The target is a PRC-barrel domain-containing protein from Sphingomonadaceae.

Target sequence: MMDTHVAPLADAPEGIDPVQRLISSKRIEGTPVFDRYGKKIGAIHSVMIEKVSGQATHAVLTFGGFLGLGTRAYPIPWPMLTYDSKERGYCLDLKREDVEDAPYMTLDRADRPQLTQEPAYRHWDEYL

Starting minibinder sequence: SMMEEFKALQELALEERPLAELKEMVSDEEYVKRSLDNFLGGNVTPEEEAEFVAEHERFKAEVYRLAAEEAQ

Modelled complex:
């Protein structure tokens, strides 16, 4: 007999809804990313999933380029992103210039395994 | 400058893409709008944005001209 104390039903808190803790990767892709002042930095291209744990570790933020050429890819640690439902986008507590001046890579390389040793991945270690 | 960078990307597109592909890309107004928005990042004045739109229109005309010459 499972004896859960009082939590299961007493105050049916909104924070227990498991559906609200999930988001489709398809809905994350294309979502804008803003800096601490509300200035758009770019958009989420994809999310990097650690194969063994299934954990989302980074979001690949992209901006720049034109006609599919010259796009800069920034693998941002997932915990650095905070979703703002009012703006329907993610926010970083950084200035846009702090991201623009960070190491970046081509999109193809940002999607490859072994990229956590790249400067663009390692740059953010000191922010965690 | 942003305009110099933009023109360099246009030149890269001419070097890297077949003209038929490039023509289709620049003809897709929705794709171009999204691509331009990504380039500008929403951090320009309306007057500055208009300058990039005008330059894109010049580039589009150039792509069409080159594509027509290749078909002959």
């Amino acid at each position: 007999m499972m004896d859960t104390h009082v939590a299961p039903l007493a105050d049916a808190p909104e924070g227990i809804d498991p559906v609200q803790r999930l988001i489709s990767s398809k809905r994350i892709e294309g979502t804008p990313v803003f800096d601490r002042y509300g200035k758009k930095i770019g958009a989420i291209h994809s999310v990097m999933i650690e194969k063994v744990s299934g954990q989302a570790t980074h979001a690949v933020l992209t901006f720049g380029g034109f006609l599919g050429l010259g796009t800069r890819a920034y693998p941002i640690p997932w915990p650095m992103l905070t979703y703002d439902s009012k703006e329907r986008g993610y926010c970083l507590d950084l200035k846009r210039e702090d991201v623009e001046d960070a190491p970046y890579m081509t999109l193809d390389r940002a999607d490859r395994p072994q990229l956590t040793q790249e400067p663009a991945y390692r740059h953010w270690d000191e922010y965690l | 400058s942003m305009m110099e960078e933009f023109k360099a990307l246009q030149e890269l597109a001419l070097e890297e893409r077949p003209l038929a592909e490039l023509k289709e890309m620049v003809s897709d107004e929705e794709y171009v709008k999204r691509s331009l928005d990504n380039f500008l990042g929403g951090n320009v004045t309306p007057e500055e944005e208009a300058e990039f739109v005008a330059e894109h229109e010049r580039f589009k005309a150039e792509v069409y001209r080159l594509a027509a010459e290749e078909a002959q």

All structures and binding outcomes here are computational predictions, and none has been measured.

What happens when the starting binder takes R17Y, in a loop, and N38D, in helix 3? The pair is predicted to boost binding and becomes the running best. Y17 keeps the arginine's hydrogen bond to the backbone of target L67 and also rests against target L69, as binder L9 and E16 now do. D38 only grazes target G64 and G65. Better burial of the leucine may explain the gain, but neither substitution is tested alone.

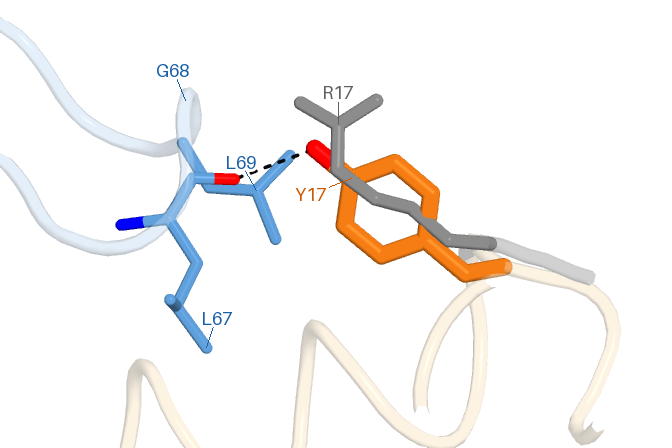
R17Y is shown with the old side chain in gray, the new one in orange and target L67, G68 and L69 in blue. Throughout, dashed lines are the polar contacts of just the one model drawn; only those that persist from model to model count as bonds in the text.

How does H56N, in the binder's helix 4, fare? It is predicted to be harmless, and the running best stays unchanged. The histidine skims target F66, whereas the asparagine sits against it. The closer contact brings no evident benefit.

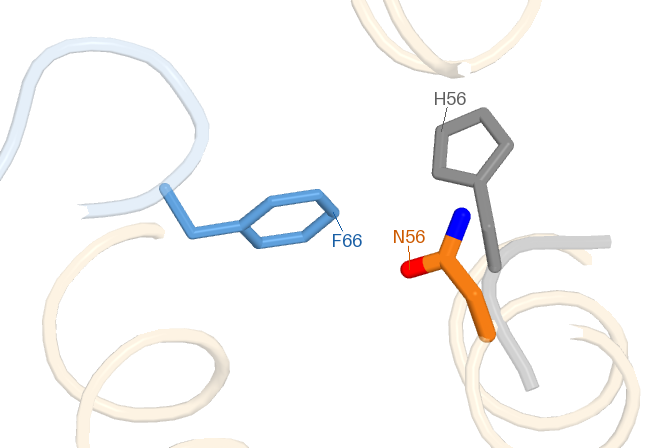
H56N is shown beside target F66.

What does L40P do in the binder's helix 3? It is predicted to diminish binding and is dropped. L40 has no consistent target contact, yet the variant cannot be placed reliably on the target. Proline lacks the backbone NH needed for helical hydrogen bonding, so it may distort a helix that carries several interface residues.

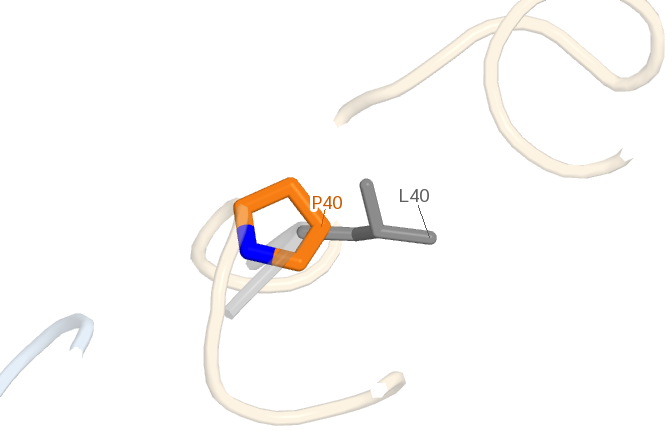
L40P is shown with no target residue near enough to draw.

What follows from L12V in helix 1 together with L36M in helix 3? The pair is predicted to be tolerated but is not carried forward. Binder position 12 still meets target L69, and position 36 still meets target F66. Both sites appear to accept a modest change in hydrophobic shape.

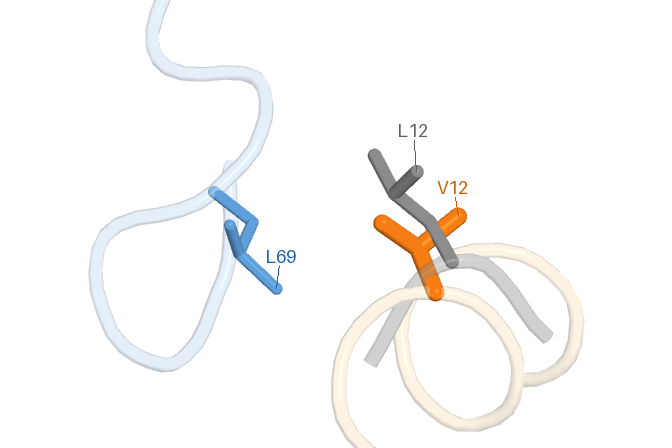
L12V is shown next to target L69.

How does the binder respond to Y31K and S35T, both in helix 3? This variant is a far poorer predicted binder and is discarded. In the running best, Y31 lies against target L67, while S35 contacts target F66 and hydrogen bonds to the L67 backbone. The variant has no dependable bound arrangement. Lysine may cover the leucine poorly, or threonine's extra methyl may crowd the backbone bond, but the effects cannot be separated.

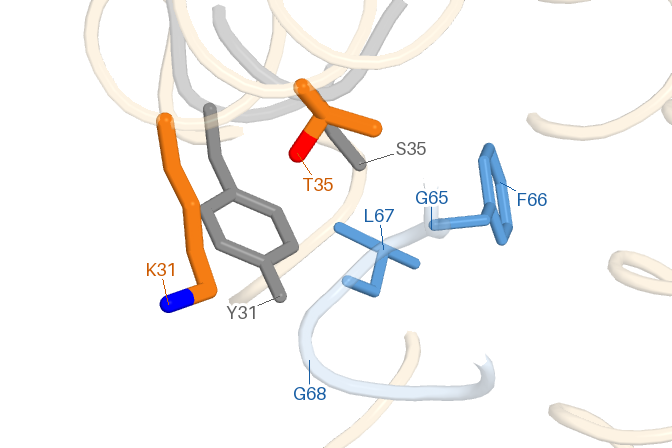
S35T and Y31K are shown with target G65, F66, L67 and G68.

What comes of L22T in helix 2 with N43G in the loop after helix 3? The pair is predicted to be very damaging and is not kept. Binder L22 only brushes target L67, and binder N43 only brushes target K39 and R96. Such light contacts do not explain why the variant lacks a credible docked position. Weaker internal packing or a looser loop could contribute.

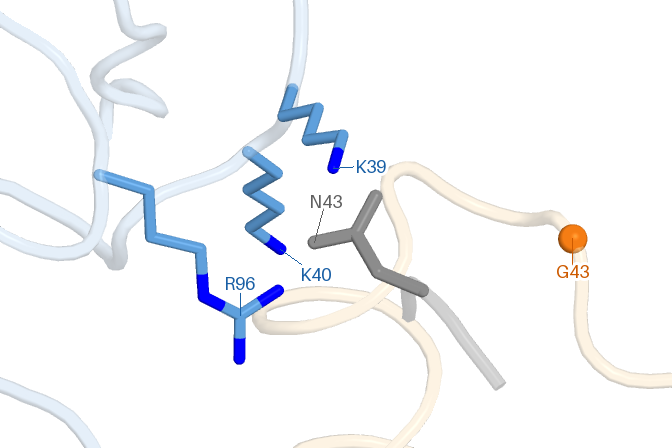
N43G, with the variant laid onto the earlier pose, is shown near target K39, K40 and R96.

What about E5L in helix 1 combined with N43W in that same loop? The combination is computed to be unfavorable, so the running best stands. Binder E5 has no stable partner, and L5 just reaches target R72. W43 replaces the asparagine's glancing contacts with packing against target R96 and E97. Both substitutions put hydrophobic groups beside charged residues, which may be a poor match despite the added contact.

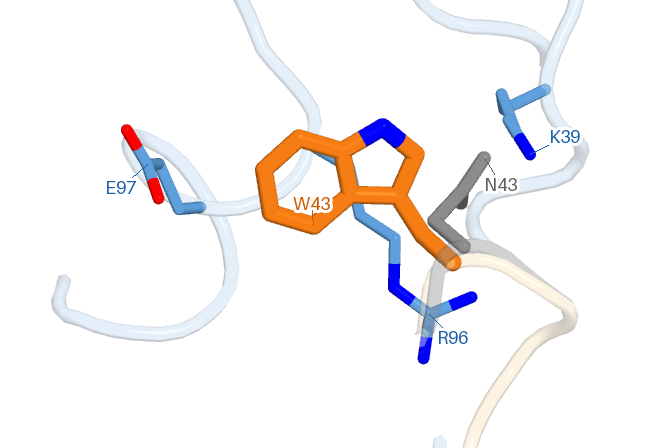
N43W, with the old binder laid onto the new pose, is shown near target K39, R96 and E97.

What is the effect of L9Y in helix 1? It is predicted to be advantageous and joins the running best. Like the leucine, the tyrosine lies against target G65, F66 and L69. The new contacts arise elsewhere: binder R34 meets target E29, and binder D38 hydrogen bonds to target T62 and presses against F63. The larger ring may seat the binder so that helix 3 engages more fully.

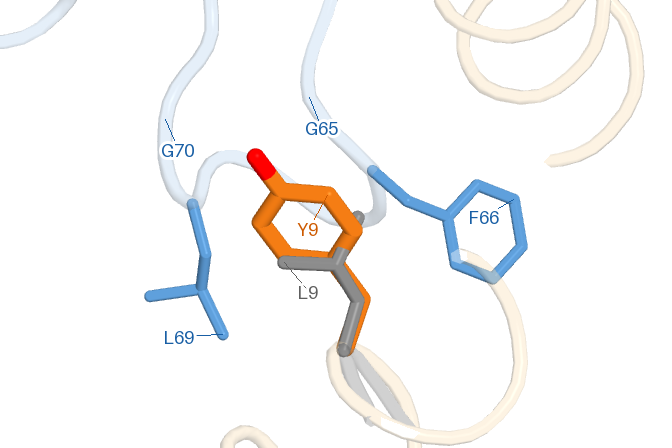
L9Y, with the old binder laid onto the new pose, is shown with target G65, F66, L69 and G70.

How does the loop substitution N43I perform alone? It is predicted to be harmful and is set aside. In the running best, N43 now hydrogen bonds to target R96. Isoleucine's side chain cannot do so and merely grazes it, while binder R34 loses its contact with target E29. As the tryptophan variant also suggests, a polar residue seems to suit this charged neighborhood better.

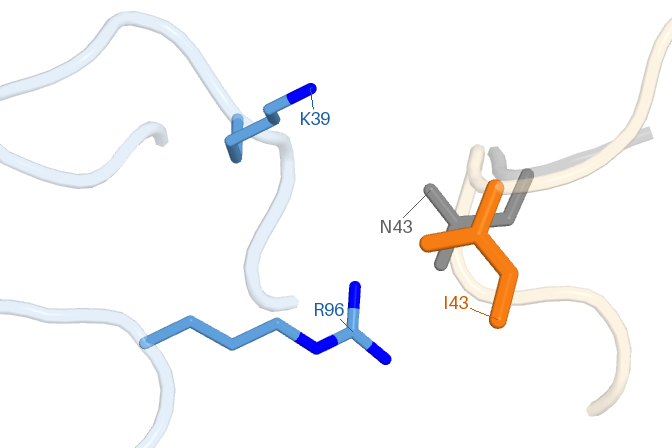
N43I is shown near target K39 and R96.

What does Y9H do in helix 1? It is predicted to diminish binding sharply, so Y9 stays. Histidine keeps the contacts with target G65 and F66 but loses L69. Although binder F39 gains target F66, the contacts that binder R34 and D38 acquired with tyrosine disappear. Leucine and tyrosine both reach L69, and histidine may be too polar to cover it well.

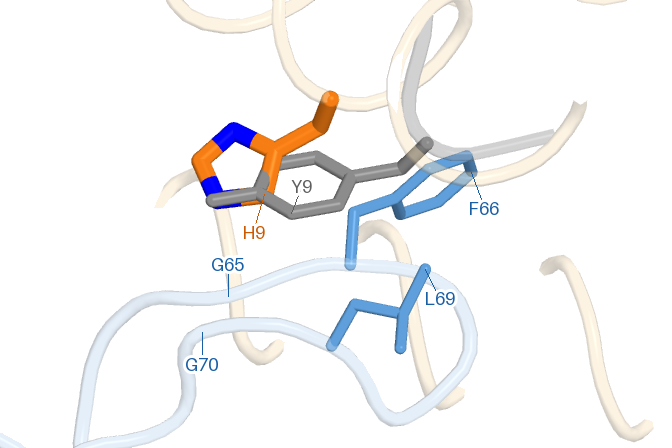
Y9H is shown with target G65, F66, L69 and G70.

What happens when D38E lengthens an acidic side chain in helix 3? The change is computed to be strongly unfavorable and is rejected. The backbone-to-backbone hydrogen bond with target G64 survives, but the hydrogen bond to target T62 and the packing against T62 and F63 vanish. Binder R34 also parts from target E29. With the charge unchanged, the likely problem is that an extra methylene misplaces the carboxylate.

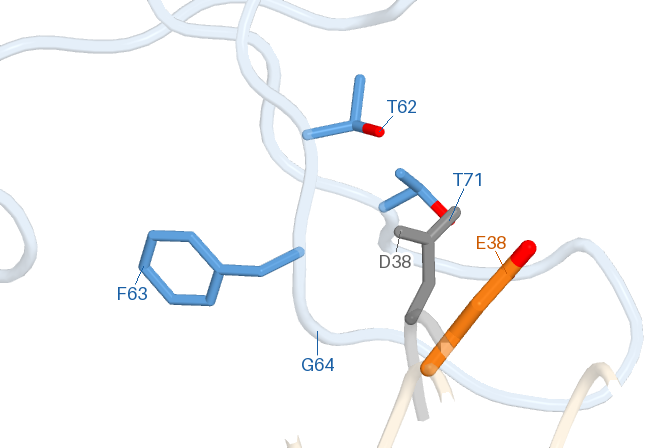
D38E is shown with target T62, F63, G64 and T71.

How do G41N, in the loop after helix 3, and E51A, in helix 4, fare together? The variant is a better predicted binder and becomes the running best. Binder G41 only skims target K40 and R96, whereas N41 hydrogen bonds to the backbone of target I41. Binder position 51 has no lasting target contact either way. The new bond is a plausible cause, though alanine's preference for helices could also help. Binder N43 loses its hydrogen bond to R96, so that bond appears dispensable here.

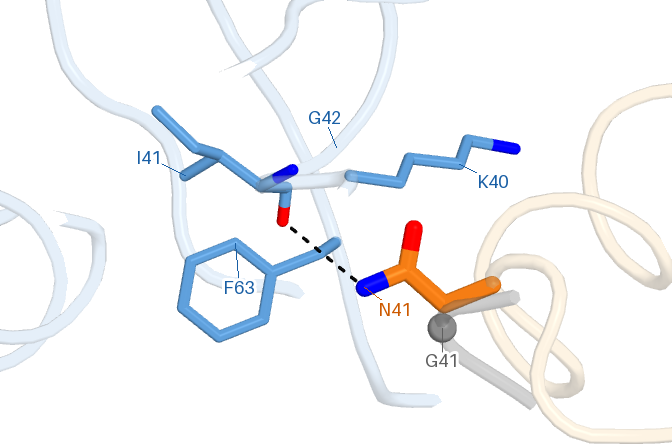
G41N is shown with target K40, I41, G42 and F63.

What results from M25G in helix 2 and F59L in helix 4? They are predicted to be very harmful, and neither is kept. Binder M25 nestles against target L67, which binder F59 touches lightly. After the change, no convincing complex emerges. Shrinking both side chains may dismantle the leucine's pocket, and glycine may also weaken the helix, but the share of each is unknown.

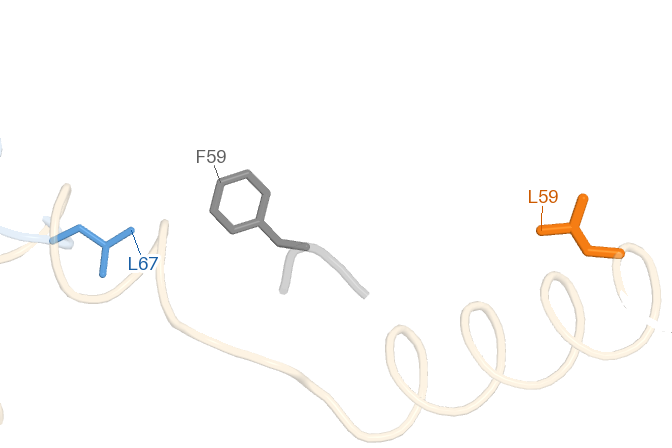
F59L, with the variant laid onto the earlier pose, is shown beside target L67.

How does R34N in helix 3 affect the design? It gives a much poorer predicted binder and is dropped. The arginine lies against target E29, while the shorter, neutral asparagine finds no regular partner. Binder D38 also loses its hydrogen bond to target T62 and its contact with F63. Reach, positive charge or both probably matter beside the glutamate.

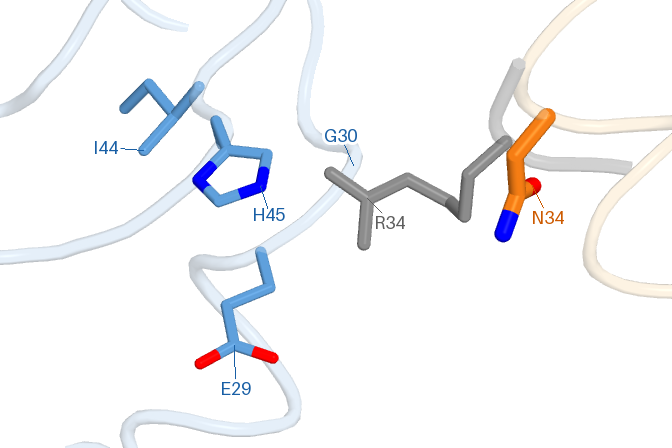
R34N is shown with target E29, G30, I44 and H45.

What if F6Y in helix 1 accompanies R34M in helix 3? The pair is predicted to be severely damaging, leaving the running best as it is. Y6 maintains the contact with target F66, and binder S35 gains packing against target L67, but M34 fails to hold target E29. Methionine is fairly long yet uncharged, so both replacements of R34 point toward a role for charge. The hydroxyl added at position 6 could carry its own cost.

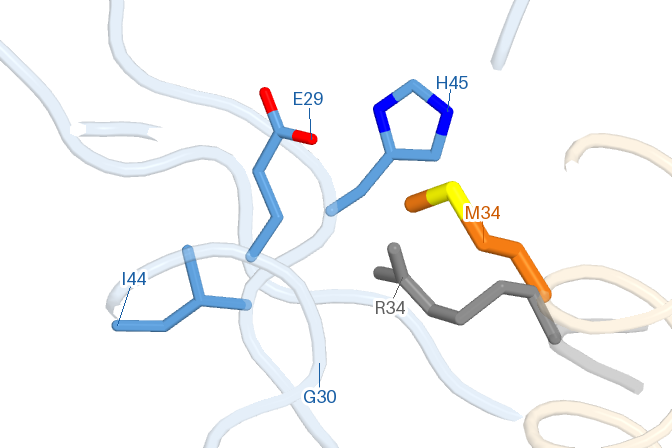
R34M is shown with target E29, G30, I44 and H45.

What do L36Y and D38N do together in helix 3? They are predicted to diminish binding and are not retained. Y36 still meets target F66, and binder S35 gains packing against target L67. N38 keeps its contact with target F63 and its backbone bond with G64, but loses the hydrogen bond to T62. Glutamate loses that bond too, which suggests that it matters, although the bulkier Y36 may share responsibility.

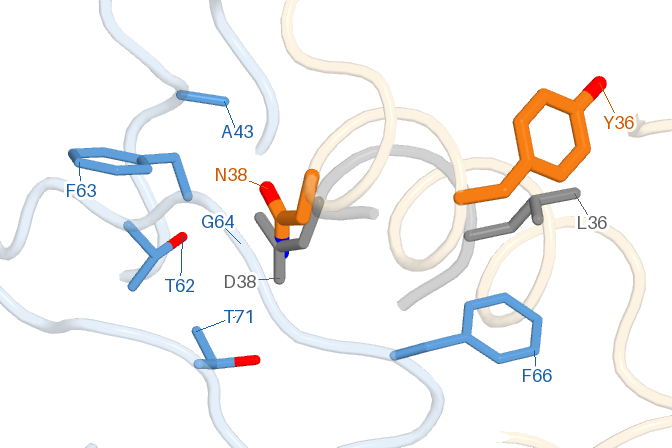
D38N and L36Y are shown with target A43, T62, F63, G64, F66 and T71.

What is the outcome of F39T in helix 3? It is predicted to be helpful and enters the running best. Phenylalanine leans against target G65, whereas threonine hydrogen bonds to its backbone. Glycine leaves its backbone accessible, which may favor a small polar partner. Binder Y9 also gains target G70 and binder S35 settles against target L67, while binder Y31 loses a hydrogen bond to the backbone of target G68.

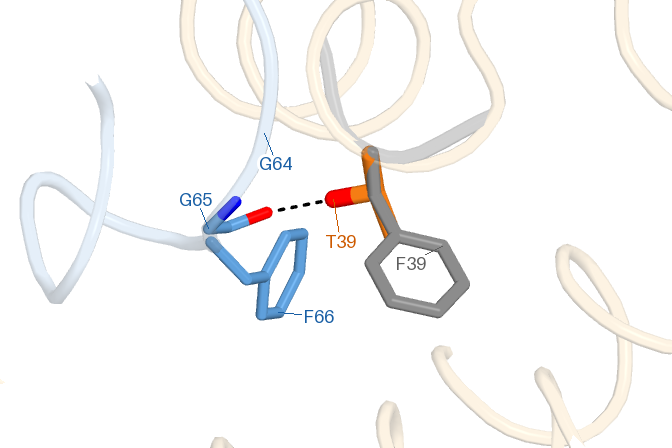
F39T is shown with target G64, G65 and F66.

The overall best design carries L9Y, R17Y, N38D, F39T, G41N and E51A. It is a far better predicted binder than the start, with a confidently modelled interface.

Final sequence: SMMEEFKAYQELALEEYPLAELKEMVSDEEYVKRSLDDTLNGNVTPEEEAAFVAEHERFKAEVYRLAAEEAQ

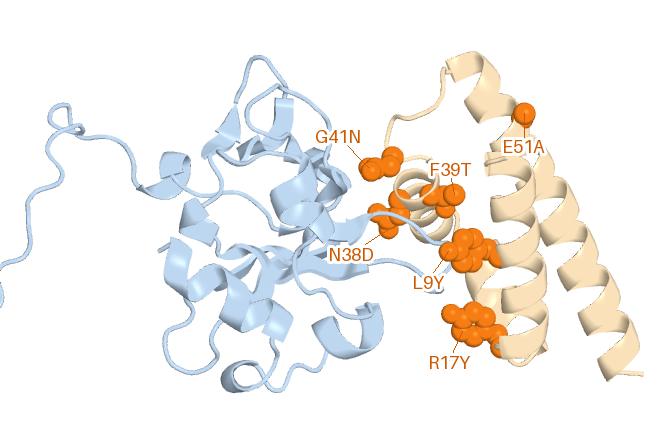
The final complex is shown with the target in pale blue, the binder in pale orange and the side chains that differ from the start as orange spheres.

The predictions favor a binder that surrounds the target's loop residues F66, L67 and L69 with hydrophobic surface. Binder F6, Y9 and L36 cover F66, binder M25 and Y31 cover L67, and binder Y9, L12 and Y17 cover L69. Tyrosine is the best residue tried at position 9, while positions 12 and 36 tolerate conservative hydrophobic substitutions.

They also favor hydrogen bonds to the target's exposed backbone: binder Y17 and S35 to L67, D38 to G64, T39 to G65 and N41 to I41. Apart from Y17, these are compact polar residues. Aspartate is preferred at binder position 38, where it also bonds to target T62, and arginine at position 34, where it forms a salt bridge with target E29 in the final model. Binder E30 and D37 pair with target K26 and K40, respectively, though no variant tests them.

The predictions disfavor histidine at binder position 9, a longer acid at 38, neutral replacements at 34, hydrophobic residues at 43 and proline at 40. On the less certain evidence of paired substitutions, they also argue against shrinking or adding charge to the side chains around target L67.